Biochemist: The target is a DUF1788 domain-containing protein from Thermotogae: MHLRDNLTLSEKLDMVSDKLSRADSLVSETEGSRVIVLIVAPKEEATAVRELKMRFEGRINLLNFGAKLVETAKSYGMENLEDDFSFLGKSSIGDFSKLLLNGLIESIVESSKANPITAVHRLGILNGFFGLNPLIEGVTGNLANPALFIYPGKRKDHILTFLDGRHTTSVYRALVI

The starting design is a 74-residue minibinder: LEDILREEEEFLEELKRLYRITRRNKRAVKKAKDPSPPLEAYMKVLDSLEKIAINAIRVQEKVVRLLREAVRSQ

Where do they meet?

Structural biologist: Two binder helices cover a largely hydrophobic target surface that includes Met78, Phe85, Phe96 and Phe129. Binder Asp3 and Glu8 form salt bridges with target Arg50 and Arg122, respectively. All structures and outcomes here are computed, not measured.

Biochemist: Binder Pro38, in helix 2, rests against target Leu88. Is binding preserved in the P38K mutant?

Structural biologist: Preserved and improved, by prediction, so this becomes the incumbent, the best design so far and the base for further substitutions. Lys38 still contacts target Leu88. Removing proline may ease a backbone constraint, but the contacts alone don't explain the gain.

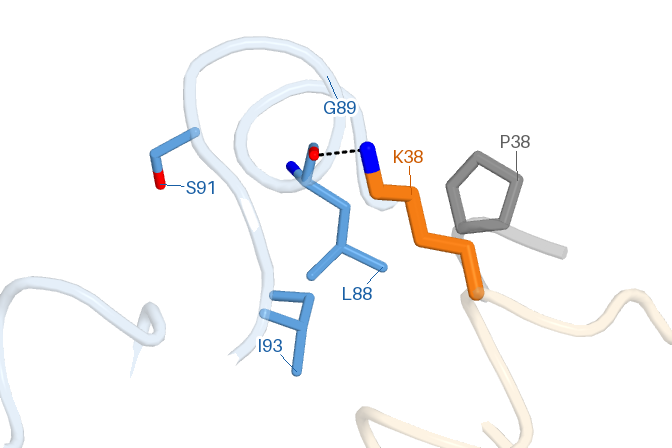
P38K near target Leu88 and Ile93, with the old side chain gray, the new one orange and target residues blue. Each close-up shows one of several predicted models, with close polar atoms joined by dashes; a bond that most other predictions lack is treated as absent in the text.

Biochemist: In binder helix 1, Glu14 contacts target Val70, Ile21 contacts target Met78, and Arg24 now grazes target Leu81. Weaker or stronger with E14K, I21A and R24Y?

Structural biologist: Predicted weaker, so the incumbent stays. Lys14 and Tyr24 find no stable partner, and Ala21 hardly reaches target Met78. Thinner packing along this helix may be responsible.

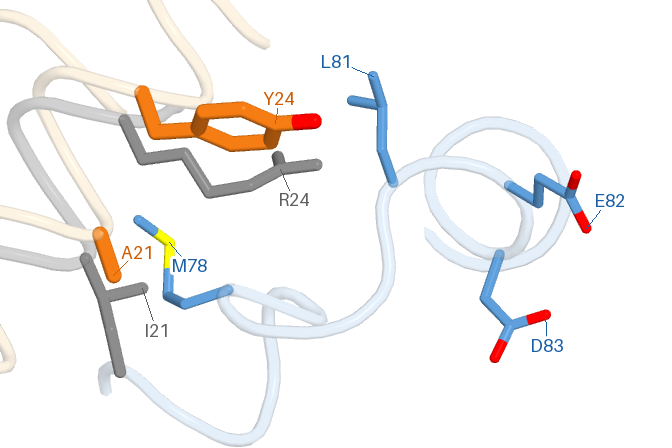
R24Y and I21A beside target Met78, Leu81, Glu82 and Asp83.

Biochemist: Binder Thr22 skims target Met78, Leu49 contacts target Ala73, Met78 and Phe96, and Ile52 meets target Leu69, Phe96 and Phe129. How does the mutant with T22V, L49I and I52F rank against the incumbent?

Structural biologist: It appears stronger in the model, and all three substitutions carry forward. Val22 settles onto target Met78, Ile49 keeps target Ala73 and Phe96, and Phe52 adds target Ser97 and Leu100 to the old contacts. Fuller hydrophobic packing probably helps, though no substitution earns the credit alone.

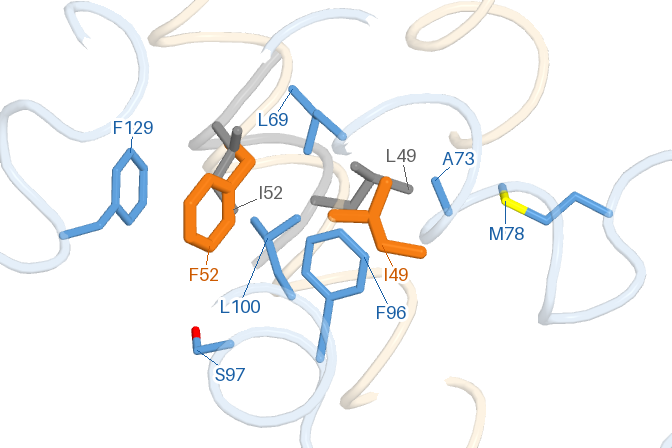
I52F and L49I among target Leu69, Ala73, Phe96, Leu100 and Phe129.

Biochemist: Binder Val22 now sits on target Met78, and Arg24 on target Leu81. Should V22R with R24K keep, gain or lose binding?

Structural biologist: It is expected to lose binding, and is dropped. Arg22 still reaches target Met78, but Lys24 has no lasting contact. A charge may suit the methionine less well than valine does.

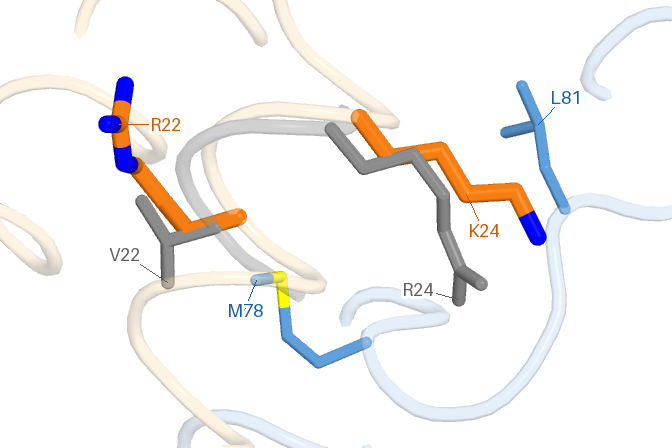
V22R and R24K beside target Met78 and Leu81.

Biochemist: Binder Val29 touches target Phe85, while Phe52 occupies the patch around target Phe96. What is the verdict on V29E with F52L?

Structural biologist: Very unfavourable; predicted binding falls sharply, and the incumbent stands. Glu29 leaves target Phe85, and Leu52 misses target Ser97 and Leu100. A carboxylate is a poor partner for an aromatic face, which may compound the lost packing.

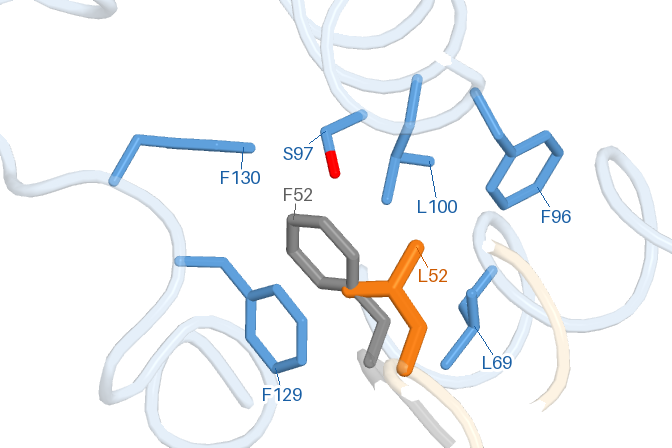
F52L among target Leu69, Phe96, Ser97, Leu100 and Phe129.

Biochemist: Binder Ala28 brushes target Phe85, Val29 rests on that ring, and Leu46 just reaches target Met78. Do A28R, V29F and L46Y together gain or lose affinity?

Structural biologist: Neither; computed affinity is conserved, and they aren't kept. Arg28 hydrogen-bonds to the target backbone at Asn80 and Glu82, Tyr46 does so at Tyr76, and Phe29 adds target Phe87. Binder Leu39 loses target Phe85, so the larger residues may partly displace existing packing.

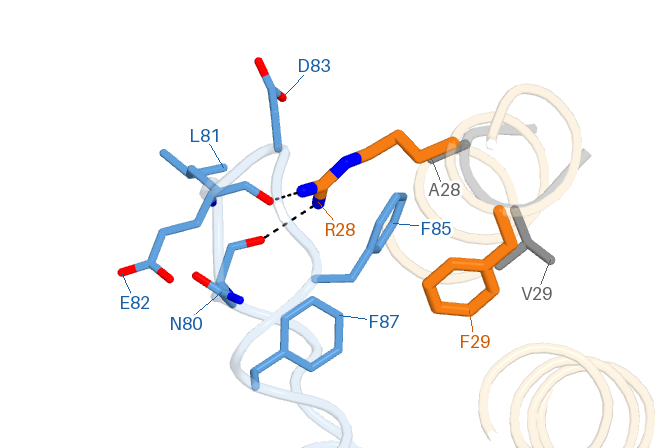
A28R and V29F near target Asn80, Glu82, Phe85 and Phe87.

Biochemist: Binder Asn25 hydrogen-bonds to the backbone of target Met78 and touches target Leu81. Binder Glu14 meets target Val70, and Phe52 its usual patch. Is binding preserved with E14K, N25E and F52I?

Structural biologist: No, it's predicted to be greatly reduced, so the incumbent remains. Lys14 disengages, Glu25 loses the hydrogen bond, and Ile52 falls short of target Ser97 and Leu100. Glutamate lacks asparagine's side-chain hydrogen-bond donor, which plausibly contributes.

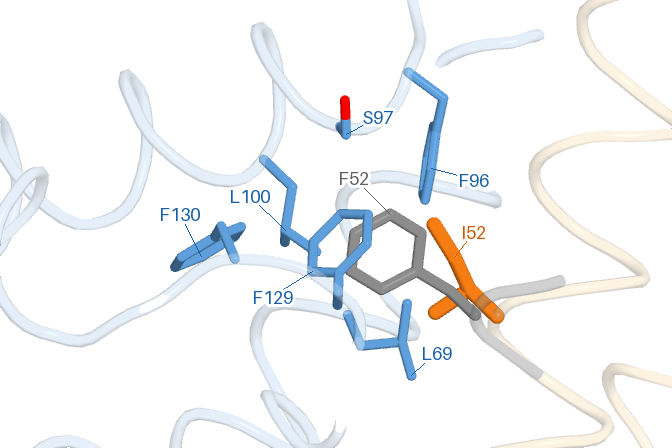
F52I beside target Leu69, Phe96, Ser97, Leu100 and Phe129.

Biochemist: Binder Gln60 has no regular partner, whereas Asn25 has that bond to target Met78. Weaker or stronger with N25E and Q60E?

Structural biologist: Weaker in the prediction, and not retained. Glu60 forms a salt bridge with target Arg122, but Glu25 only grazes target Ser86, and binder Val22 and Val29 lose their packing. With Phe52 intact, suspicion falls on N25E, although it isn't isolated.

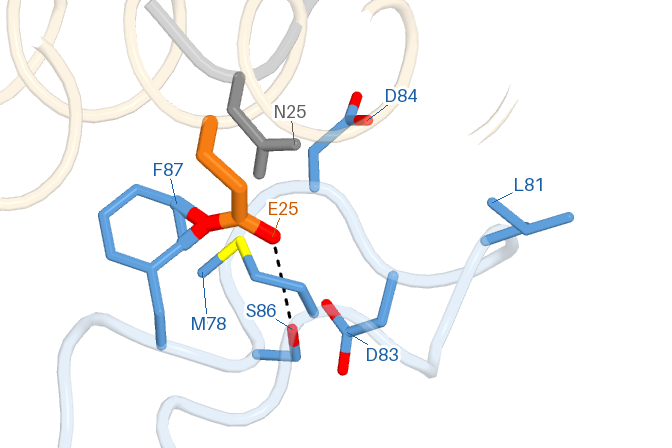
N25E near target Met78, Leu81, Asp83 and Ser86.

Biochemist: Binder Phe11 contacts target Gly66, Arg122 and Ile125. Binder Ile49 meets target Ala73 and Phe96, and Ala56 meets target Ile125. Which binds more strongly, the incumbent or the mutant with F11E, I49F and A56F?

Structural biologist: The incumbent, as modelled. Glu11 pairs with target Arg122 and both new phenylalanines broaden their contacts, but binder Glu14, Leu18 and Ile21 lose packing. Extra bulk on helix 2, or the missing ring at 11, may unseat helix 1.

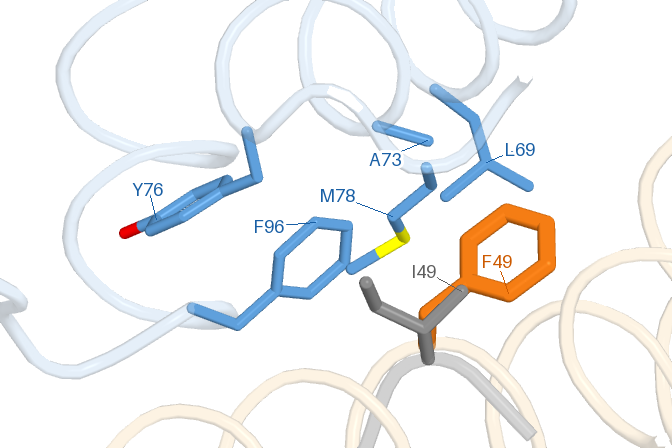
I49F among target Leu69, Ala73, Tyr76, Met78 and Phe96.

Biochemist: Binder Ile4 lies against target Ala46, Thr47 and Arg50, with Asn25 at target Met78 and Phe52 at target Phe96. Should I4L, N25E and F52I keep, gain or lose binding?

Structural biologist: A large loss is predicted, and none carries forward. The binder can't be placed reliably, so there are no contacts to explain the result.

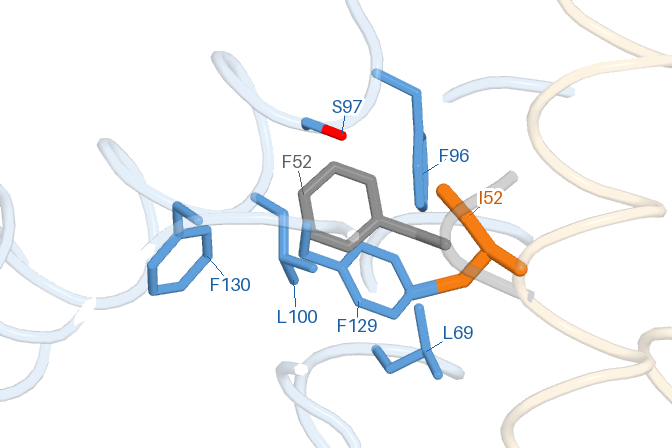
F52I with target Leu69, Phe96, Leu100 and Phe129.

Biochemist: Binder Arg24 contacts target Leu81, while Ser48 and Phe52 share target Phe96. What verdict would you give R24Y, S48A and F52I?

Structural biologist: Neutral; computed binding is flat, and the incumbent stays. Tyr24 keeps target Leu81 and hydrogen-bonds to target Asp83, while Ala48 and Ile52 both touch target Phe96. Isoleucine at 52 can therefore be tolerated, perhaps helped by new helix 1 contacts.

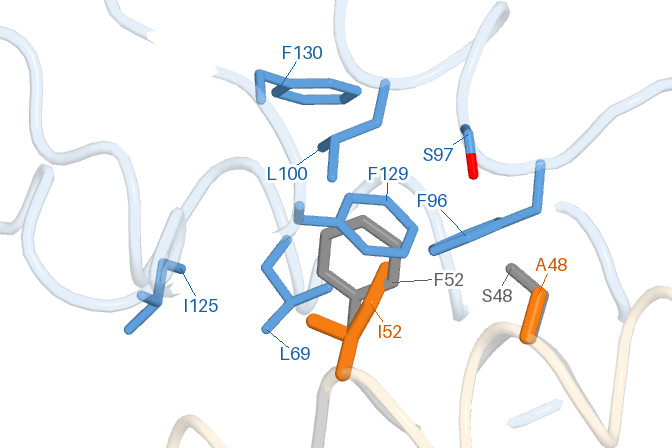
F52I and S48A near target Leu69, Phe96, Ile125 and Phe129.

Biochemist: Binder Ile21 leans on target Met78, and Ala56 on target Ile125. Does I21N with A56E gain or lose affinity?

Structural biologist: Neither; predicted affinity holds, and the incumbent is unchanged. The binder shifts, with Asn21 against target Glu79 and Glu56 in a salt bridge with target Arg122. Binder Asp3 loses its bridge to target Arg50, so gains and losses may cancel.

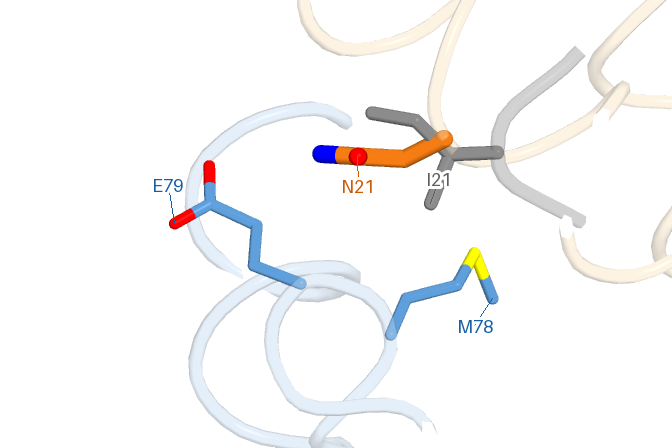
I21N beside target Met78 and Glu79.

Biochemist: Binder Val59, in helix 2, touches target Phe162, and Ile21 touches target Met78. Is binding preserved with I21L and V59Y?

Structural biologist: Preserved and greatly improved in the prediction, making this the incumbent. Leu21 spans target Met78 and Glu79, while Tyr59 lies against target Gly124, Pro152 and Leu163. The ring probably covers surface that valine cannot, though leucine may share the credit.

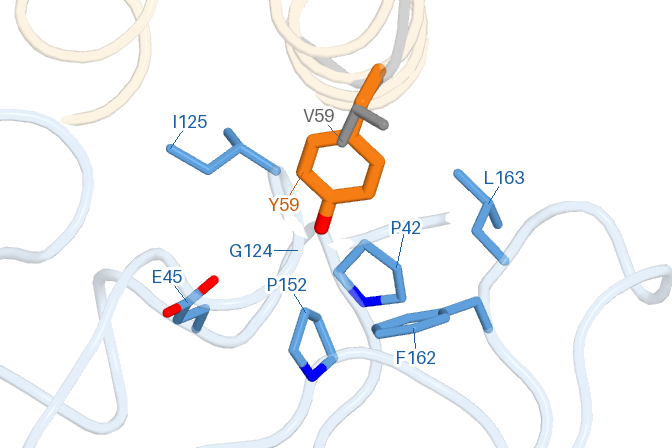
V59Y among target Gly124, Pro152, Phe162 and Leu163.

Biochemist: Binder Leu15, in helix 1, makes only glancing contact with target Leu69. Weaker or stronger with L15R?

Structural biologist: Far weaker by prediction, so leucine stays. No dependable bound arrangement emerges to show why. Arginine might put charge in a nonpolar space or disturb packing between the binder's helices.

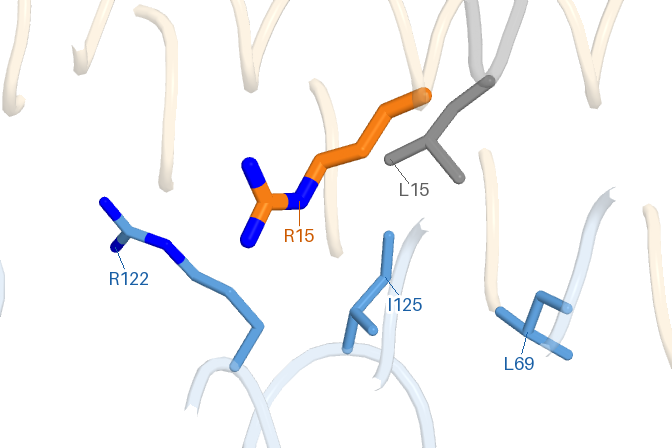
L15R near target Leu69, Arg122 and Ile125.

Biochemist: Binder Leu18 nestles against target Val70 and Ala73. How does L18Y rank against the incumbent?

Structural biologist: The incumbent is predicted to bind far more strongly, and remains. Tyr18 trades target Ala73 for Lys74 and Glu79, hydrogen-bonding to the latter, while binder Leu46 and Ile49 lose target Met78. The ring is probably too large for leucine's place.

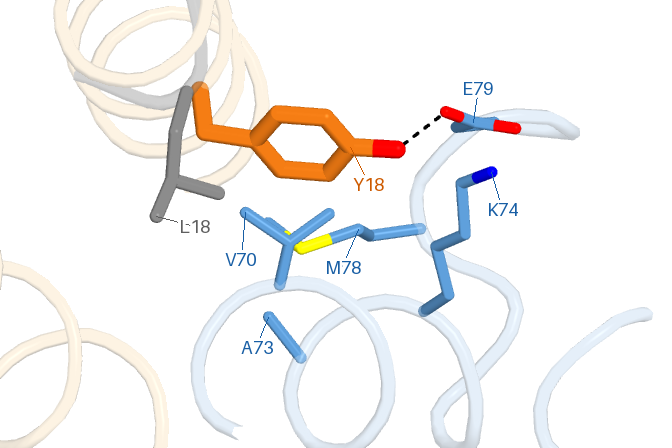
L18Y beside target Val70, Ala73, Lys74, Met78 and Glu79.

Biochemist: Binder Lys38 now contacts target Leu88 and Ile93 and hydrogen-bonds to the target backbone from Gly89 to Ser91. Binder Lys51 and Phe52 both touch target Phe129. Should K38T, K51I and F52V keep, gain or lose binding?

Structural biologist: They are expected to keep it, without replacing the incumbent. Thr38 retains only target Leu88, Ile51 scarcely reaches target Phe129, and Val52 gives up target Ser97 and Leu100. The contacts don't explain why this costs so little.

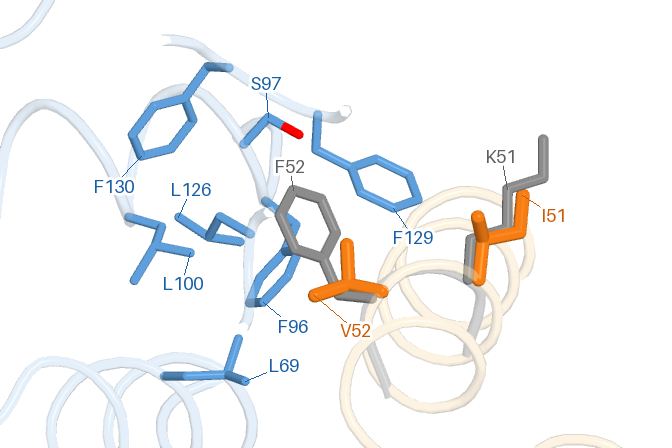
F52V and K51I near target Leu69, Phe96, Leu100 and Phe129.

Biochemist: Which design is best overall?

Structural biologist: The one carrying I21L, T22V, P38K, L49I, I52F and V59Y. It has a confidently modelled interface and is predicted to bind far better than the start: LEDILREEEEFLEELKRLYRLVRRNKRAVKKAKDPSPKLEAYMKVLDSIEKFAINAIRYQEKVVRLLREAVRSQ

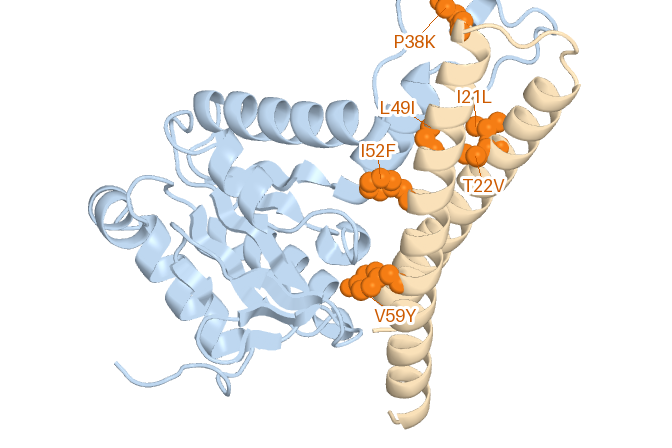
The final complex, with the target pale blue, the binder pale orange and side chains that differ from the start as orange spheres.

Biochemist: What does this target want from a binder?

Structural biologist: The predictions favor well-fitted hydrophobic packing along both helices. On binder helix 1, that means leucine at 15 and 18, aliphatic residues at 21 and 22 against target Met78, and a nonpolar residue at 29 against target Phe85. Binder Asn25 supplies a hydrogen bond to the target backbone, and acids at 3, 7 and 8 meet the target's arginines.

On helix 2, they favor lysine over proline at 38, isoleucine at 49 and a hydrophobe at 52 against target Phe96, and tyrosine at 59 by target Pro152. Phenylalanine reaches furthest at 52, though isoleucine and valine are tolerated in some combinations. Of the gains, only P38K is isolated.

They argue most directly against arginine at binder position 15 and tyrosine at 18. Glutamate at 25 and lysine at 14 appear only in losing combinations. New salt bridges or hydrogen bonds bring no predicted benefit in several mutants that give up existing packing, so preserving that packing comes first.